Designing a minibinder against a phage integrase family protein

The site on this target, a phage integrase family protein with a SAM-like domain from Micromonospora olivasterospora, posed a problem of mixed chemistry. Its helices presented aromatic rings and aliphatic groups alongside hydroxyls and charged side chains. A binder had to cover this surface while making up for the water it stripped from any polar groups.

Target sequence: MDAEDVGRRRRRIVVQGPLAPFADGLREDLAGQGFSPDTIVDHVHRLADLSRWLVERGLVTGELTSMVVREFQQERRSVGVRAGSSERALAPMLGYLRRLGAVPPPAAMAAVTPVDVLLSEYRRYLEDERGLAAGTVKHYLRCARTFLTGLPGPLETVG

Starting binder, 64 residues: SKRIYRRIEFLKIFIAMFKYYIEQAEKENDDSEEYKKYLADSKAELKKAEKEYEKNKAKYEAEQ

Structure prediction before any mutation:
């Protein structure tokens, strides 16, 4: 085993768990933004830590809300890990996952929009007044969000 | 407390929405049967809400 091969292997972080599919894309995204190789390595380490933590909690990528991120941060601080635990330190990695739509939007971007207000009112009506099953309510709300926000790309044919 | 007006408004939006999704599904040769069920249910609910409004018109207009 030559020293250069060992050195390259030590810089290659193996991300396990639900965030593993995003590791290569994260490297590319941060490189495209001008992050240094060492900084990119730091962010991939944070991705690996978060992925491992999700496995321990039985959580999937779609459950990685701002509240869950706060829990991750609080747990790291409680065991003495302060480096890379701030919201600012996690922002480049979380920003990438959020831009992909792989995880829920941040709490600040989840500030109530007129569509969100209306969907909340729809939910109350469907649940409380119509008594529809949870799966049916979810389907109505998914349809309504897409309809009210101008439709996803492949279905949008008129401008 | 304008519950009846809001109910009618929501149902009209759901009807328009499900009509749109039926149209899209048929253009793509996708299954539209669930949307047709939702459309029929929403139309039935709208009819009931409009009948309730007409039977109790004075009451609801006083709540405005």

All structures and effects on binding described here came from calculation, not from experiment. In the starting model, binder helix 1 lay across target Tyr122, Tyr125, Tyr140, Cys143 and Phe147, while helix 2 met target Arg130, Thr136, His139 and Tyr140. Each mutant was made from, and compared with, the best design up to that point, called the working design. Substitutions always refer to the binder.

1. Y20I left predicted binding essentially unchanged. Tyr20, on binder helix 1, rested against target Phe147, and isoleucine did the same, suggesting that this contact did not require a ring. The working design kept tyrosine.

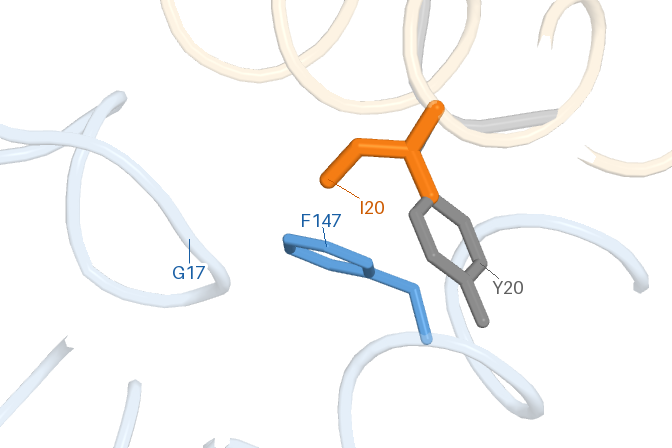
Y20I near target Phe147 and Gly17, with the old binder laid onto the new pose, the old side chain in gray, the new one in orange and target residues in blue. Throughout, dashed lines are the polar contacts of just the one model drawn; the text follows the consensus of the predictions, so the two can differ.

2. Y38L ranked far lower. On binder helix 2, Tyr38 had contacted target Thr136, His139 and Tyr140 and hydrogen-bonded to His139. With leucine, the binder could not be placed reliably, perhaps because the shorter side chain offered neither a broad ring nor a hydroxyl.

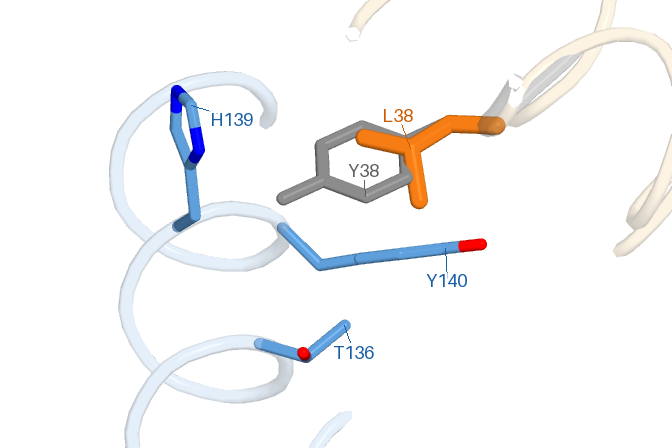
Y38L laid onto the earlier pose, with target Thr136, His139 and Tyr140.

3. S42N improved predicted binding. Ser42, on binder helix 2, had only grazed target Tyr140, whereas asparagine hydrogen-bonded to both Tyr140 and Arg130. The amide probably reached partners that were too distant for serine. Although binder Leu11 lost its contact with target Tyr125, this mutant became the working design.

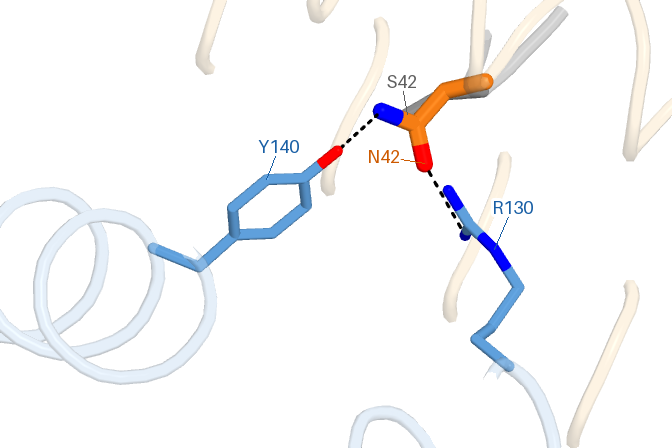
S42N with target Arg130 and Tyr140.

4. E45H ranked about level with the working design. Glu45, on binder helix 2, lay against target Arg130. Histidine kept that contact and added a hydrogen bond to it, but to no evident benefit, so glutamate stayed.

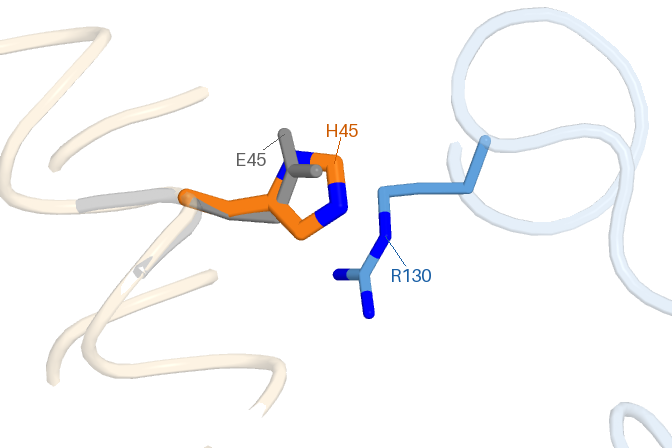
E45H beside target Arg130, with the old binder laid onto the new pose.

5. F14M was expected to reduce affinity sharply. Phe14, on binder helix 1, sat among target Tyr122, Tyr125, Leu126 and Tyr140. Methionine no longer reached Tyr122, and binder Phe18 also lost touch with target Cys143. A flexible nonpolar chain apparently could not fill this aromatic pocket as the flat ring had.

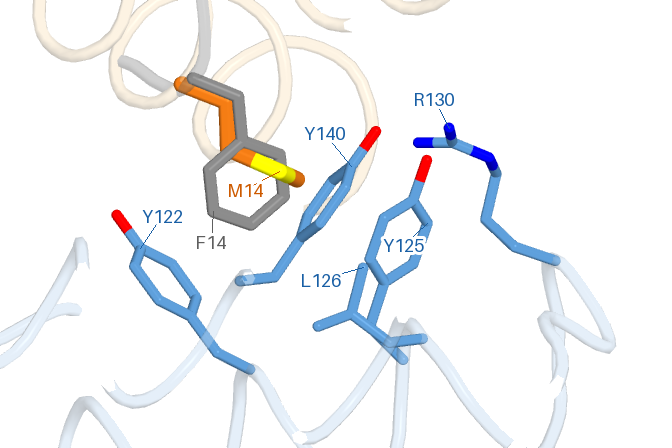
F14M with target Tyr122, Tyr125, Leu126, Arg130 and Tyr140.

6. Y38E scored far below the working design. The contacts of binder Tyr38 with target Thr136, His139 and Tyr140 gave way to a complex too uncertain to interpret. Since neither leucine nor glutamate could stand in, the position seemed to need the ring, its hydroxyl or both.

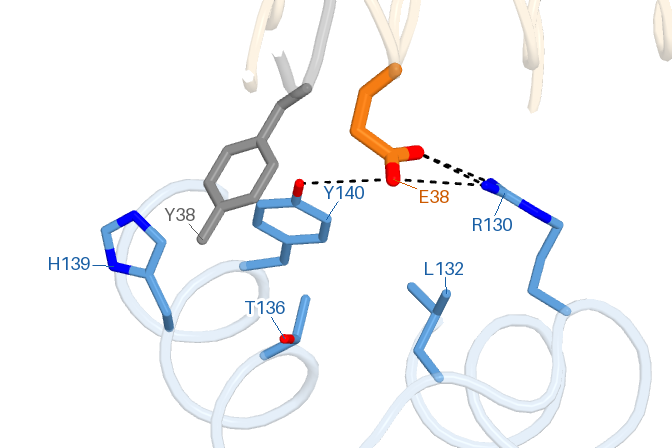
Y38E with target Thr136, His139, Tyr140 and nearby residues.

7. M17Q greatly reduced predicted binding. Met17, on binder helix 1, lay against target Cys143, Ala144 and Phe147. Glutamine kept these neighbors and hydrogen-bonded to the backbone of Ala144, but the binder shifted. The new bond probably did not repay the cost of moving an amide from water into a largely nonpolar patch.

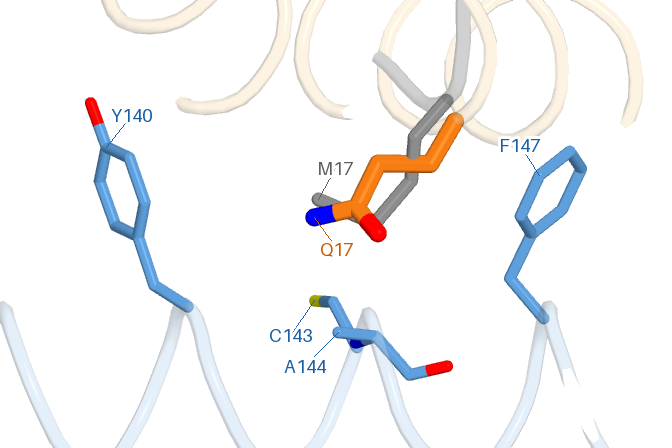
M17Q with target Tyr140, Cys143, Ala144 and Phe147.

8. The F18E mutant was expected to be a much weaker binder. Phe18, on binder helix 1, had covered target Tyr140 and Cys143, and glutamate yielded no trustworthy model of the complex. Losing the ring and bringing a charge to this surface may both have contributed.

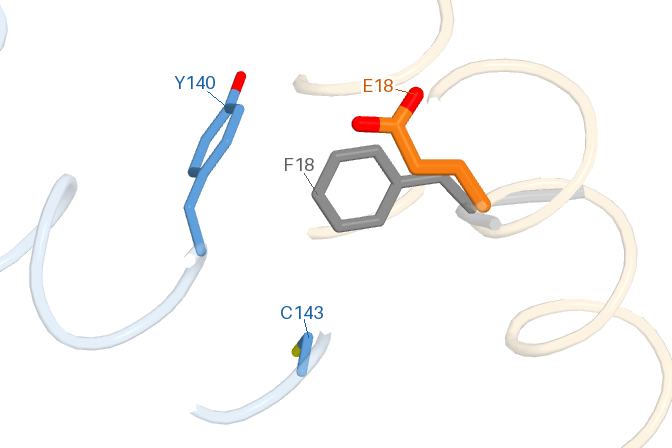
F18E laid onto the earlier pose, with target Tyr140 and Cys143.

9. F10L ranked much lower. Phe10, on binder helix 1, had spanned target Glu121, Tyr122 and Tyr125, but leucine reached only Tyr122. The binder moved, and its Arg6 picked up a contact with target Glu121. As at position 14, being nonpolar seemed insufficient without the breadth of the ring.

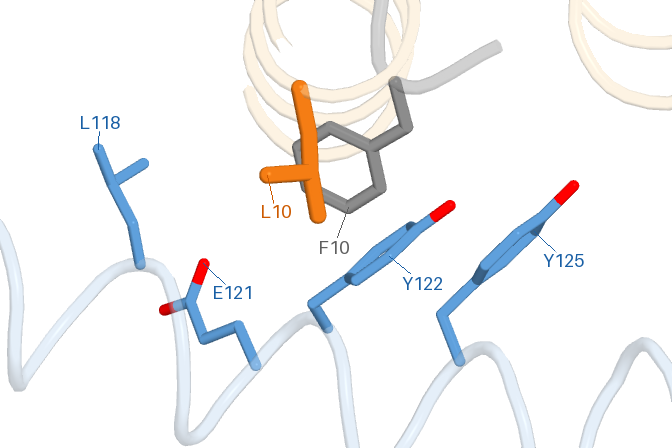
F10L with target Leu118, Glu121, Tyr122 and Tyr125.

10. With F14K, predicted binding was severely reduced. Binder Phe14 had nestled among target Tyr122, Tyr125, Leu126 and Tyr140, whereas the lysine mutant had no dependable placement. Like methionine, lysine lacked the ring, and burying its charge would presumably have carried a further cost.

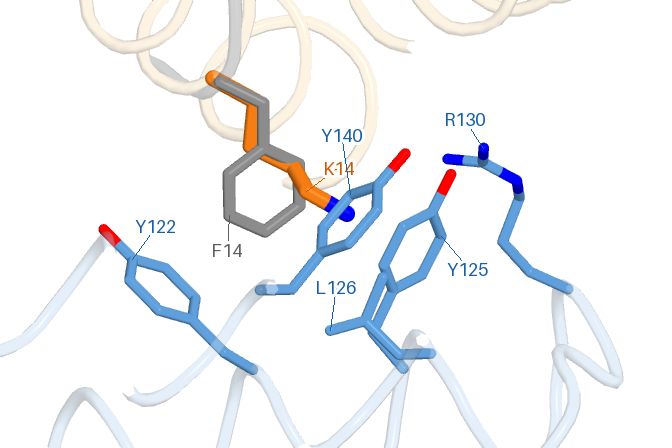
F14K laid onto the earlier pose, with target Tyr122, Tyr125, Leu126, Arg130 and Tyr140.

11. R3H made no appreciable difference to the ranking. In the working design, Arg3 at the start of helix 1 only brushed target Glu129, as did histidine. Binder Arg6 gained a salt bridge to Glu129 without apparent benefit, and the substitution was not kept.

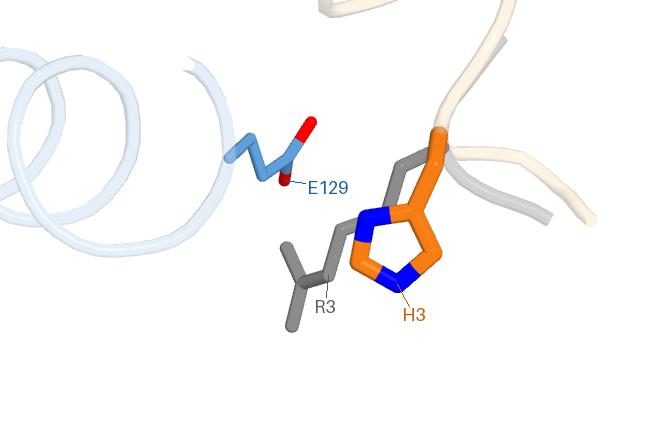
R3H with target Glu129.

12. Predicted binding was about the same with R7K. Arg7, on binder helix 1, leaned on target Tyr125, and lysine preserved this contact while forming a salt bridge to target Glu129. Competition from water may have made that ion pair worth little. Arginine was retained.

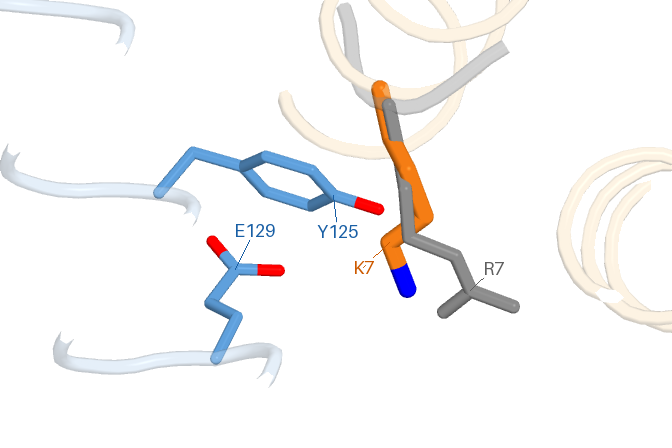
R7K with target Tyr125 and Glu129.

13. E45D scored far below the working design. Binder Glu45 had lain against target Arg130, and the shorter aspartate formed a salt bridge with it instead. The contacts did not explain the loss. One possibility, consistent with the tolerance for histidine, was that aspartate suited the helix less well.

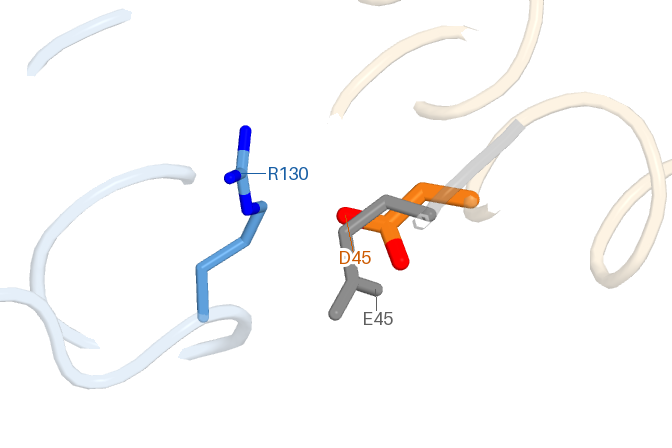
E45D with target Arg130.

14. Y35S was expected to reduce affinity greatly. Tyr35, on binder helix 2, made only glancing contact with target His139 and Cys143, yet with serine the binding arrangement became uncertain. Such light contacts could not readily account for this, and the ring may instead have braced the binder's own helices.

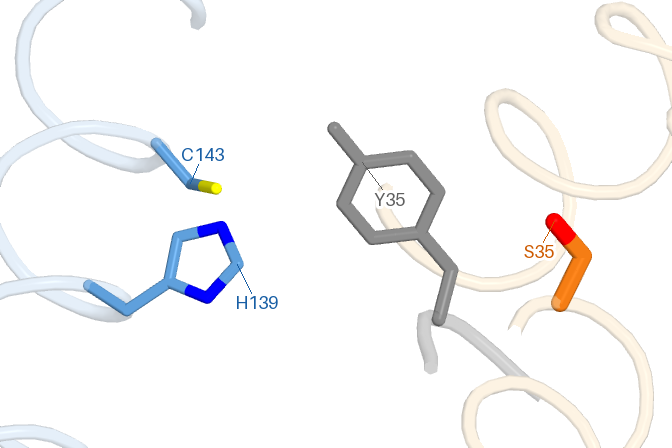
Y35S laid onto the earlier pose, with target His139 and Cys143.

15. M17N ranked far lower. Asparagine kept the contacts of binder Met17 with target Cys143 and Phe147 and hydrogen-bonded to the Cys143 backbone, but lost Ala144. Both amides had thus gained a backbone bond and fared poorly, suggesting that the nonpolar character of methionine mattered more.

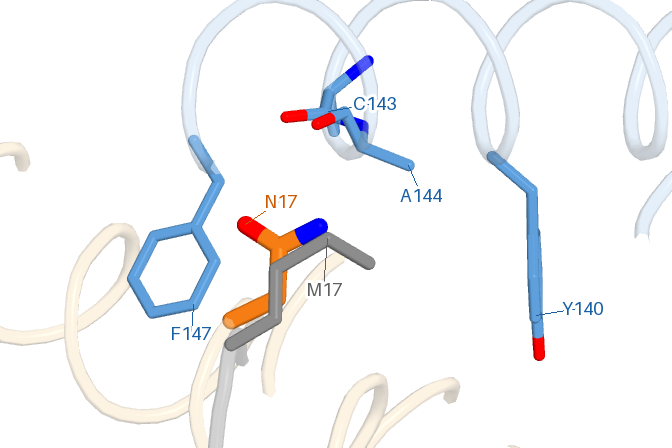
M17N with target Tyr140, Cys143, Ala144 and Phe147.

16. The Y21F mutant was expected to be a stronger binder. Tyr21, on binder helix 1, had touched target Cys143 and Phe147 and hydrogen-bonded to their backbone. Phenylalanine gave up those bonds and settled against Cys143 and Thr146. The hydroxyl may have cost more to bury than its bonds returned, or constrained the placement of the ring. Y21F joined S42N in the working design.

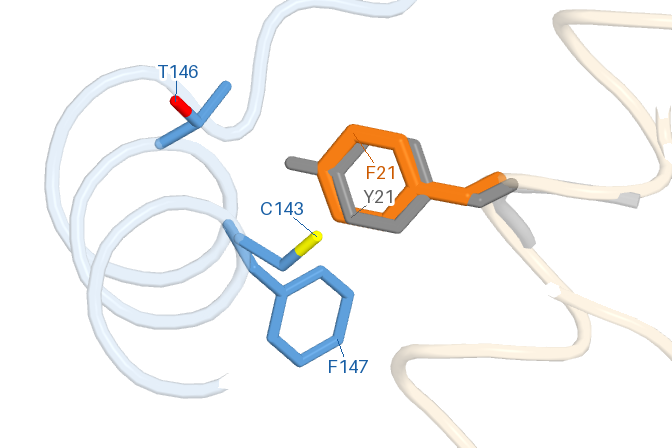
Y21F with target Cys143, Thr146 and Phe147.

17. A16S left predicted binding effectively unchanged. Ala16, on binder helix 1, scarcely reached target Phe147, and serine was equally peripheral, which probably explained the indifference. Alanine stayed.

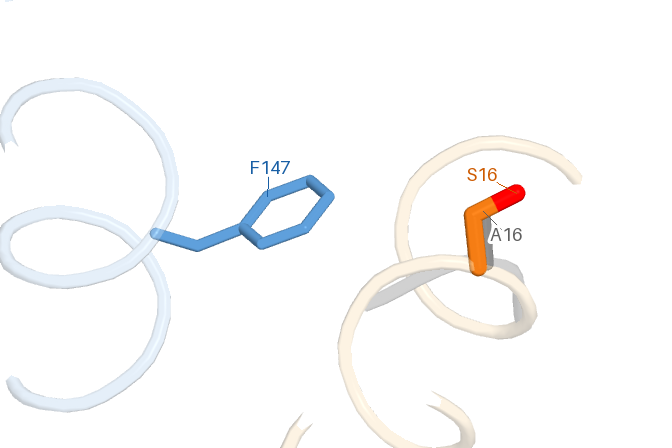
A16S with target Phe147.

The best design overall carried S42N+Y21F and ranked far higher than the starting binder, with a confidently predicted interface.

Final sequence: SKRIYRRIEFLKIFIAMFKYFIEQAEKENDDSEEYKKYLADNKAELKKAEKEYEKNKAKYEAEQ

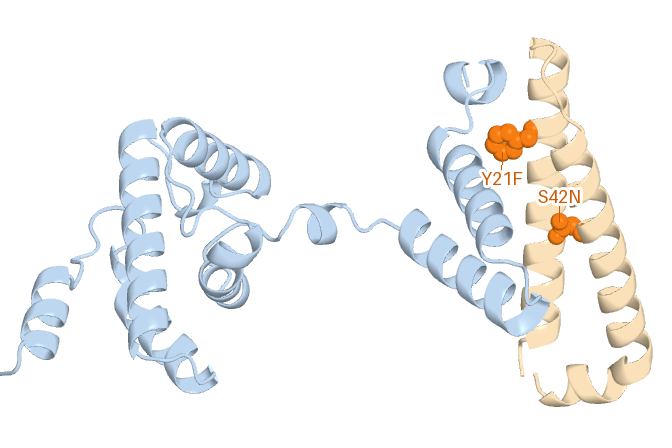
The whole final complex, with the target in pale blue, the binder in pale orange and the S42N+Y21F side chains as orange spheres.

The predictions favored a binder with a broad nonpolar face on helix 1. They called for phenylalanine at positions 10 and 14 against target Tyr122 and Tyr125, and at position 18 against target Tyr140 and Cys143. Methionine suited position 17, beside target Ala144 and Phe147, and a ring without a hydroxyl suited position 21. On helix 2, they favored Tyr38 bonded to target His139, Asn42 bonded to target Arg130 and Tyr140, and Tyr35 despite its light contact. Binder positions 3, 7, 16 and 20 each tolerated the replacement tried, and position 45 accepted glutamate or histidine.

The predictions argued against trading the rings at binder positions 10, 14, 18, 35 and 38 for the nonaromatic side chains tried, and against amides at 17 or aspartate at 45. An added hydrogen bond or salt bridge was not enough in itself: new polar contacts accompanied a gain only at position 42, where they reached polar target groups from a position that had made almost no contact.